Student: The target is a BFN domain-containing protein from a Planctomycetota bacterium, possibly just one domain of it: MSRTLAHVTKLVQVDGHSHQLLHISEVDGERTLEVMIERNALIAIRSALVGEKNTRPITSDLCTSIIHGLNGTVHETEIHHFDNGTYFAELRLSDSSGKAISIDCRPSDAIAVCLQVNAPIYISETVWDKV

The starting binder is a nanobody, numbered sequentially along its chain: QVQLVESGGGLVQAGGSLRLACIASGRTSIIKVIAWFRQAPGKEREFVAAIRWRSGYPYYGESVKGRFTISRDNAKNTVYLQMNRLKPEDTAVYFCAALDSRVFYIYDEDSMTFWGQGTQVTVSS

A model of the two together, with the target as the first chain:
């Protein structure tokens, strides 16, 4: 399936609301997704973008540490499905023997992990077609 | 414990179509992925297609891409494999398998947790 390289372009913090907004845009185009995310996910993505270290490791730091501690490699994430208001993503990695692994996850979690390790973020054309 | 039962196999002429079904029973709430594998005589088992249970996201092996379509009916705990434009090379025993983890080793039969008994598909020229 066709896909395009993307990056985080905007984080919108909305006080008094449980959900915040993540804007993901094509690197070589003008298309943008808006994804509703939890406040803690916004914090994780912001920290990864600016390189700010938290006082204590947060969940995405733990995820990255576990992957590296088991000699895994993060390769990429792709947002590949949108259905009834929900975006679906995969985090793609390999284990210590090089076997390919796909993990079903929320876009926000996968993006936070990928940003920490400078792995690319992709959006499938099928997702673009539905927004 | 999950049980998987395949159906829909049979004999078909080249260029024809078949629809396989994989019916899951037991603790189906733990299922994350349903996959089809096939084994031709004298060959190793090969990945055919898979589908994520909740999202319906499909995966296809290169030899069947564009000809086969995997789909799900979660109300019936059933996954379907629509096989079109069948070729003699598609002749095999087709196995349904299930994975109870969000961690999917793509193409890897050894990671599957539960297996069906298999159904024969024979494509005559």
């Amino acid at each position: 399936m066709s896909r395009t390289l993307a990056h985080v372009t905007k984080l919108v913090q909305v006080d008094g609301h449980s959900h915040q907004l993540l804007h993901i845009s094509e690197v070589d185009g003008e298309r943008t997704l808006e994804v509703m995310i939890e406040r803690n996910a916004l914090i994780a993505i912001r920290s990864a973008l600016v390189g700010e270290k938290n006082t204590r490791p947060i969940t995405s730091d733990l995820c990255t540490s576990i992957i590296h501690g088991l000699n895994g490699t993060v390769h990429e994430t792709e947002i590949h499905h949108f259905d009834n208001g929900t975006y679906f993503a995969e985090l793609r990695l390999s284990d210590s023997s090089g076997k390919a692994i796909s993990i079903d996850c929320r876009p926000s979690d996968a993006i936070a992990v990928c940003l920490q390790v400078n792995a690319p973020i992709y959006i499938s054309e099928t997702v673009w077609d539905k927004v | 414990q999950v049980q998987l039962v395949e159906s829909g196999g049979g004999l078909v002429q080249a260029g024809g179509s078949l629809r396989l079904a994989c019916i899951a029973s037991g603790r189906t709430s733990i299922i994350k992925v349903i996959a089809w594998f096939r084994q031709a005589p004298g060959k190793e088992r090969e990945f055919v297609a898979a589908i994520r249970w909740r999202s319906g996201y499909p995966y296809y092996g290169e030899s069947v891409k564009g000809r086969f379509t995997i789909s799900r009916d979660n109300a019936k705990n059933t996954v379907y494999l629509q096989m079109n434009r069948l070729k003699p090379e598609d002749t095999a025993v087709y196995f349904c398998a299930a994975l109870d983890s969000r961690v999917f080793y793509i193409y890897d039969e050894d990671s599957m947790t539960f297996w069906g008994q298999g159904t024969q598909v024979t494509v005559s020229s």

Where does it sit?

Tutor: Its CDR2 and CDR3 loops meet the target's strands, around H80, F88, E90 and the stretch from K99 to D104. All structures and binding effects here are predicted by computation, not measured in a laboratory.

Student: The first design has V103A in CDR3, where the valine rests against target I103. What happens?

Tutor: It ranks higher than the start and becomes the reference, the design to beat. Alanine only grazes target I101, S102 and I103. A smaller side chain may let the loop settle more easily against that strand.

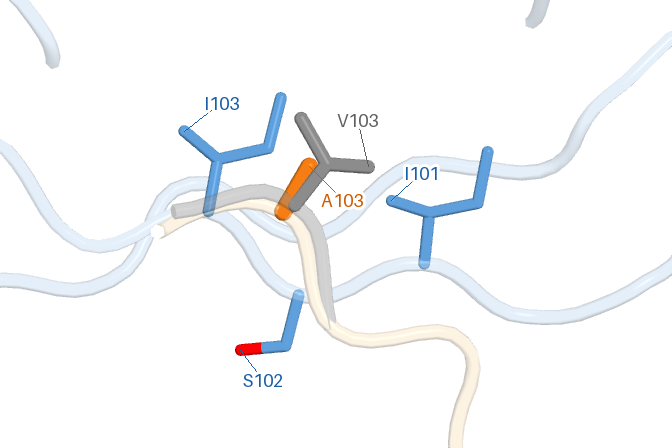
V103A beside target I101, S102 and I103, with the old side chain gray, the new one orange and target residues blue. These views use one predicted model apiece and draw its polar contacts as dashes; only those that persist from model to model count as bonds in the text.

Student: What about S55N+Y105I? In CDR2, S55 touches target H81 and F88, and its backbone hydrogen-bonds to H81. In CDR3, Y105 hydrogen-bonds to target D95 and lies against D95, K99 and I101.

Tutor: Computed binding goes down sharply, and the binder has no reliable placement. Isoleucine cannot make tyrosine's hydrogen bond, which may matter, but either substitution could be responsible.

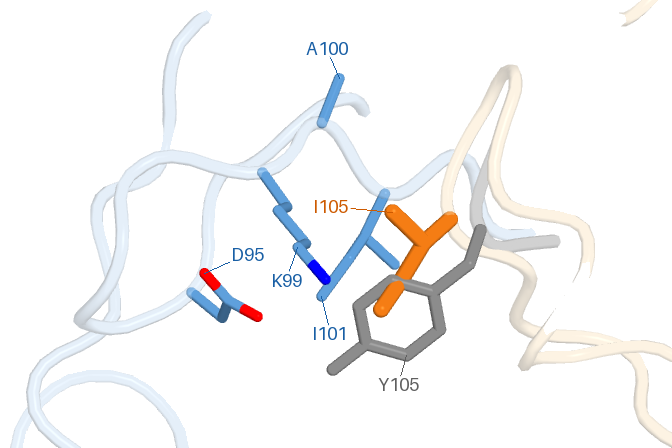
Y105I with target D95, K99, A100 and I101.

Student: And A103L+Y105R, replacing the alanine that grazes the strand and the tyrosine that reaches target D95?

Tutor: That ranks lower, with an uncertain pose. Leucine may crowd the strand, or arginine may sit poorly beside the positive target K99. We keep the reference.

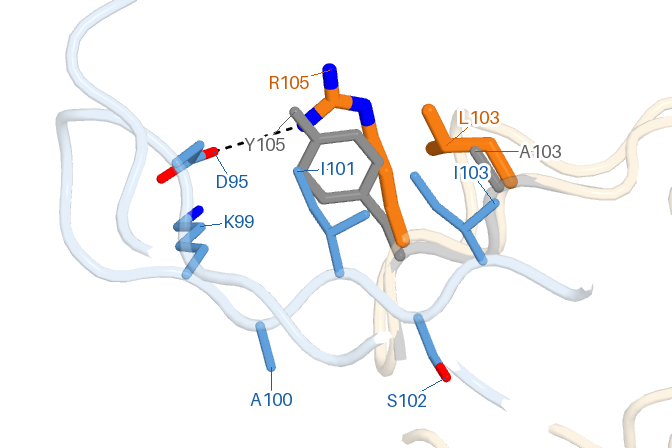
Y105R and A103L with target D95 and K99 through I103.

Student: Binder Y59, in CDR2, touches target E90 and hydrogen-bonds to it and S102. How does Y59W fare?

Tutor: It is predicted to bind far worse than the reference, and no dependable pose emerges. Tryptophan is bulkier and lacks the hydroxyl, a change these particular loops may not accommodate.

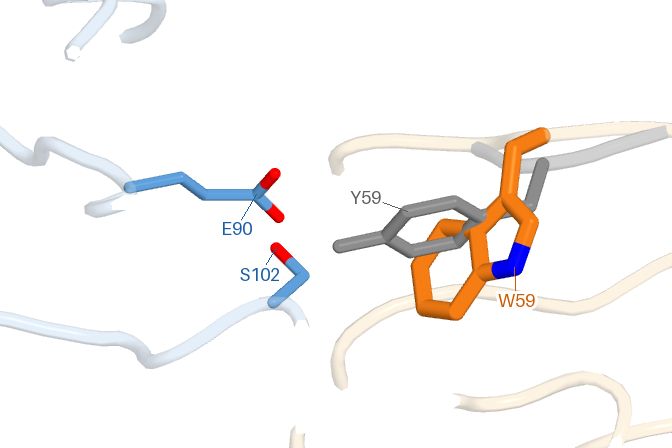
Y59W laid onto the earlier design's pose, with target E90 and S102.

Student: Next is S55D+R102N. S55 lies by target H81 and F88, while R102 in CDR3 meets target D104 through a salt bridge and a backbone hydrogen bond.

Tutor: This ranks far lower, without a trustworthy pose. Adding a negative charge and removing a positive one might be unfavorable near target E90 and D104, but the two effects cannot be separated.

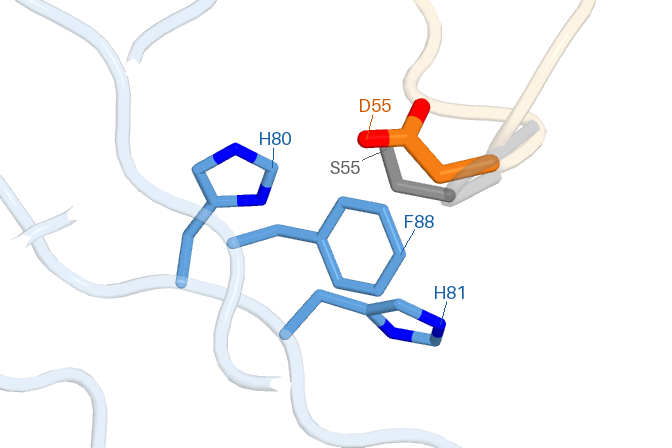
S55D with target H80, H81 and F88.

Student: What of Y59W+R102K+F104Y+Y105W? The old residues at 59, 102 and 105 engage target E90, D104 and D95 respectively, and binder F104 pairs its backbone with target S102.

Tutor: Computed binding falls steeply, and the placement is unresolved. Each swap looks conservative, but Y59W already fares badly alone in this reference, so we learn little about the others.

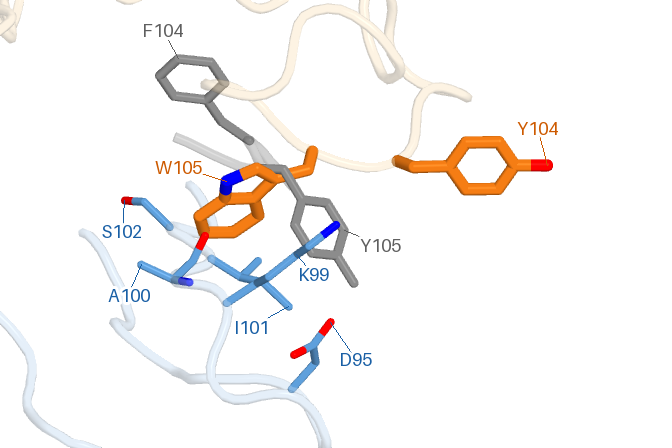
Y105W and F104Y laid onto the earlier design's pose, with target D95 and K99 through S102.

Student: Then R54I+R102Y? R54 in CDR2 leans on target F88, and R102 has that salt bridge to target D104.

Tutor: The pair ranks higher and becomes the reference. I54 still touches F88, and Y102 lies against D104, keeping the backbone hydrogen bond. The salt bridge goes, as does another between binder R52 and target E90. Nonpolar isoleucine plausibly suits the phenylalanine ring, though neither substitution can take sole credit.

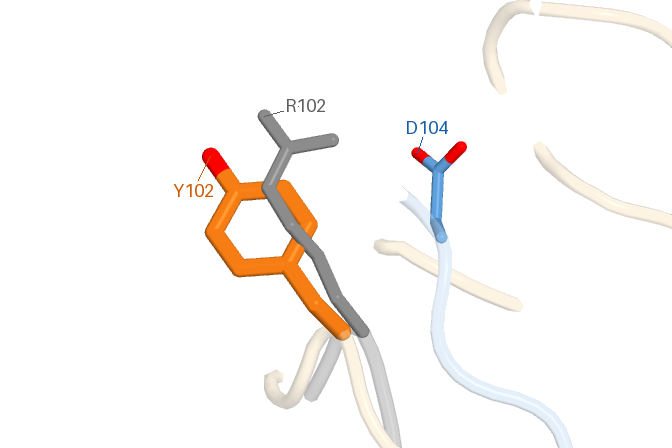
R102Y with target D104.

Student: Now Y59W+T113N. Y59 hydrogen-bonds to target E90 and S102, and T113 in CDR3 has no lasting target contact.

Tutor: This is predicted to bind better, so both carry forward. W59 rests against E90 and S102 without those hydrogen bonds, and N113 stays clear of the target. Binder R52 regains its bridge to E90 but loses a hydrogen bond to S102, binder A103 settles against target I103, and binder Y57 leaves E90.

Y59W alone ranks far lower in the earlier reference, so its effect appears to depend on context. I54, Y102 or N113 could make the difference; the contacts do not say which.

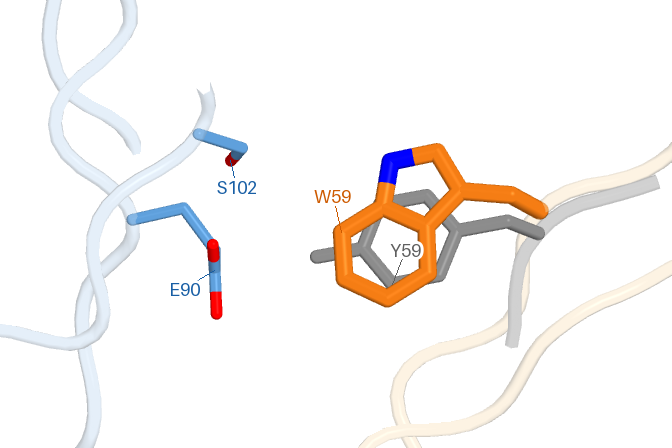
Y59W with target E90 and S102.

Student: How about R52T+S55A in CDR2? R52 bridges to target E90, hydrogen-bonds to the S102 backbone and touches D104. S55 contacts target H81 and F88.

Tutor: It ranks far below the reference, with no convincing pose. Threonine is short and uncharged, so losing arginine's reach is a likely cause, though S55A may contribute.

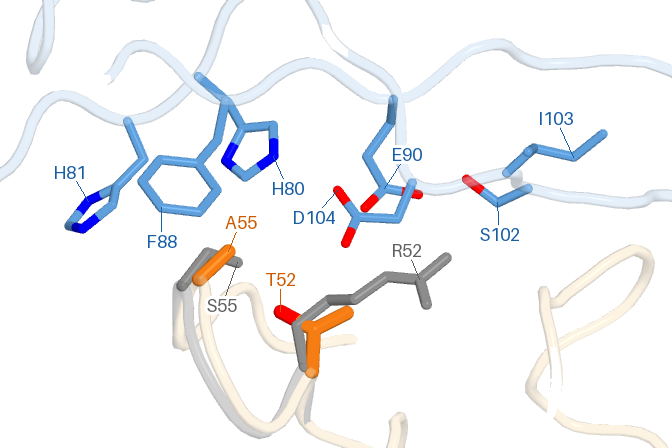
R52T and S55A laid onto the earlier design's pose, with target H80, H81, F88, E90 and S102 through D104.

Student: And W59Y+Y102R+I106S+D110S? W59 covers target E90 and S102, and Y102 meets target D104. In CDR3, I106 touches target S102 and pairs its backbone with A100, while D110 has no steady contact.

Tutor: Computed binding drops heavily, leaving the pose in doubt. Y59 and R102 both occur in earlier references, so I suspect the lost nonpolar bulk at 106, but this design does not isolate it.

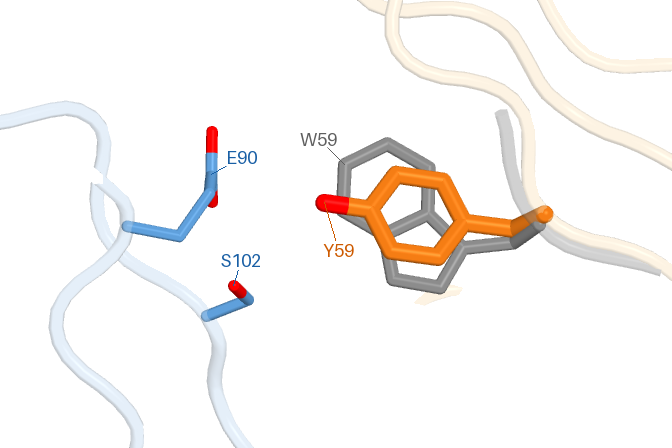
W59Y laid onto the earlier design's pose, with target E90 and S102.

Student: What does Y57W+Y102F+F104L+Y105M do? Y57 in CDR2 touches target H80 and hydrogen-bonds to R92. The other three line the strand from target K99 to D104, with Y105 also bonding to D95.

Tutor: It is predicted to bind far worse and cannot be placed reliably. Losing the tyrosine hydroxyls may cost the bonds to R92 and D95, although several shapes change too.

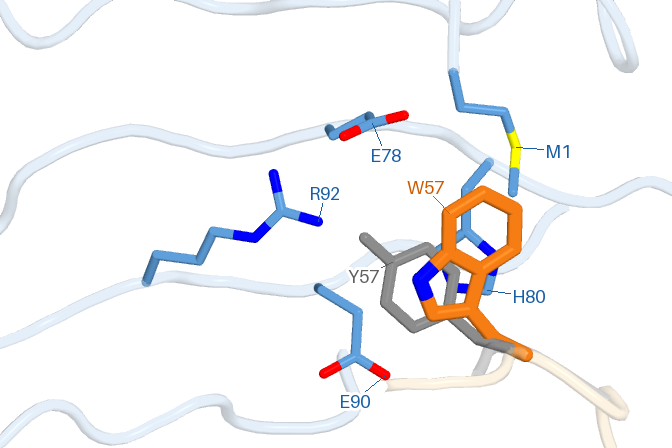
Y57W laid onto the earlier design's pose, with target M1, E78, H80, E90 and R92.

Student: Next, I34V+S55T+D100N+D110N. S55 sits against target H81 and F88. I34 in CDR1 and the two CDR3 aspartates make no persistent target contact.

Tutor: Computed binding goes up, and this becomes the reference. T55 touches target H80 as well as H81 and F88, and binder I106 now rests against target A100. The other three still lack steady contacts. Threonine's extra methyl may fill space by the rings, and shedding negative charge may suit the site's acidic residues, but the gain belongs to the set.

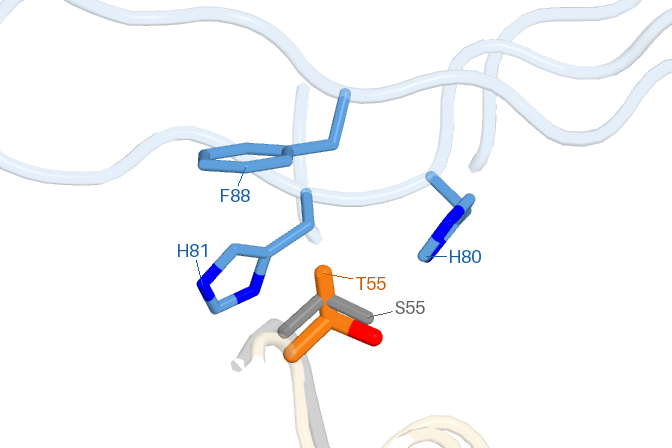
S55T with target H80, H81 and F88.

Student: W53 in CDR2 has no stable contact with the target. What about W53R?

Tutor: It ranks about the same, so the reference keeps tryptophan. Arginine finds no steady partner either, which probably explains why so different a side chain is tolerated.

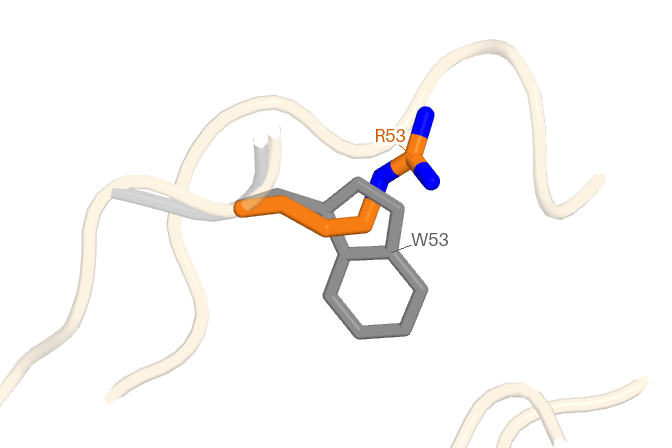
W53R, with no target residue close enough to be drawn.

Student: And R52S alone, replacing the arginine that reaches target E90, S102 and D104?

Tutor: That ranks far lower, and the pose becomes unreliable. Serine can neither span the distance nor form a salt bridge. Since one earlier reference manages without the E90 bridge, arginine's length and other contacts probably count alongside its charge.

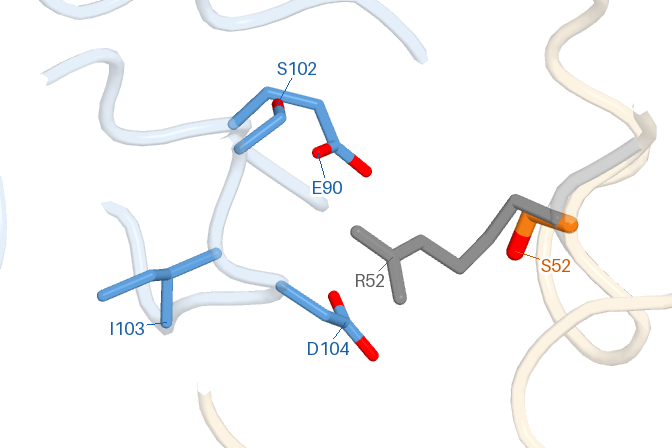
R52S laid onto the earlier design's pose, with target E90 and S102 through D104.

Student: What about Y105F? The tyrosine lies against target D95, K99 and I101 and hydrogen-bonds to D95.

Tutor: The design is predicted to bind far worse, with no credible pose, so the reference stands. Only the hydroxyl is removed, which suggests that its bond to D95 is important. Designs with isoleucine, arginine, tryptophan or methionine here also rank lower, though each carries other substitutions.

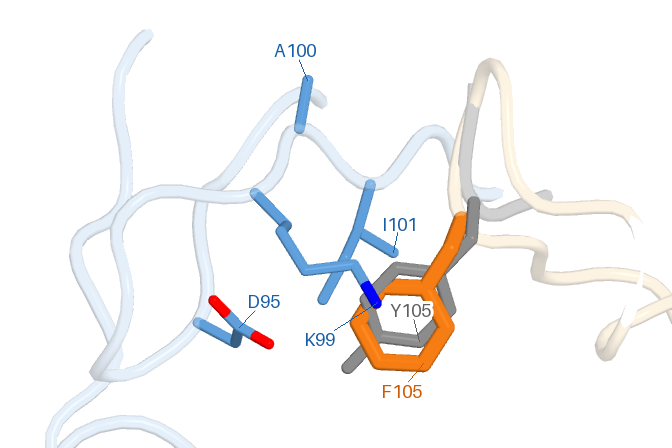
Y105F with target D95, K99, A100 and I101.

Student: Which design is best overall?

Tutor: The one carrying I34V+R54I+S55T+Y59W+D100N+R102Y+V103A+D110N+T113N. It ranks far higher than the start, and its predicted interface is confident: QVQLVESGGGLVQAGGSLRLACIASGRTSIIKVVAWFRQAPGKEREFVAAIRWITGYPWYGESVKGRFTISRDNAKNTVYLQMNRLKPEDTAVYFCAALNSYAFYIYDENSMNFWGQGTQVTVSS

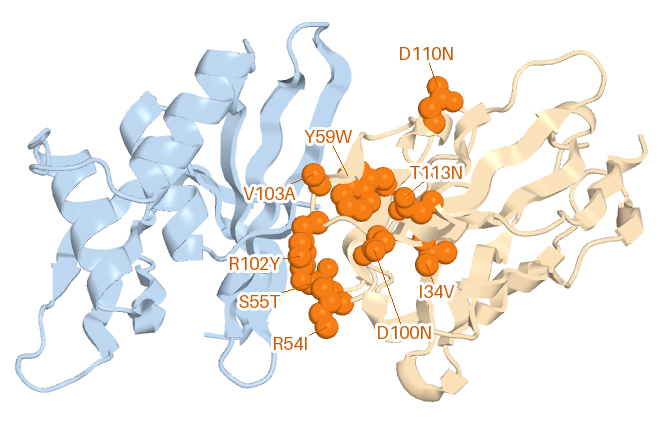
The final complex, with the target pale blue, the binder pale orange and side chains that differ from the start as orange spheres.

Student: So what does this target want from a binder?

Tutor: The predictions favor a CDR3 that runs along the target's strand, with the backbones of binder 102, 104 and 106 bonding to target D104, S102 and A100. They favor small alanine at binder 103, tyrosine at 105 for target D95, and long, positive arginine at 52 for target E90, S102 and D104.

With less certainty, they favor binder I54 and T55 against target F88 and its neighboring histidines, Y57 reaching target R92, Y102 over target D104, and nonpolar I106 by target A100 and S102. Tryptophan at binder 59 is favored only in the later background, while 53 accepts tryptophan or arginine.

They argue against shortening binder R52, removing the hydroxyl of Y105, or assuming that a substitution behaves the same once the rest of the binder changes.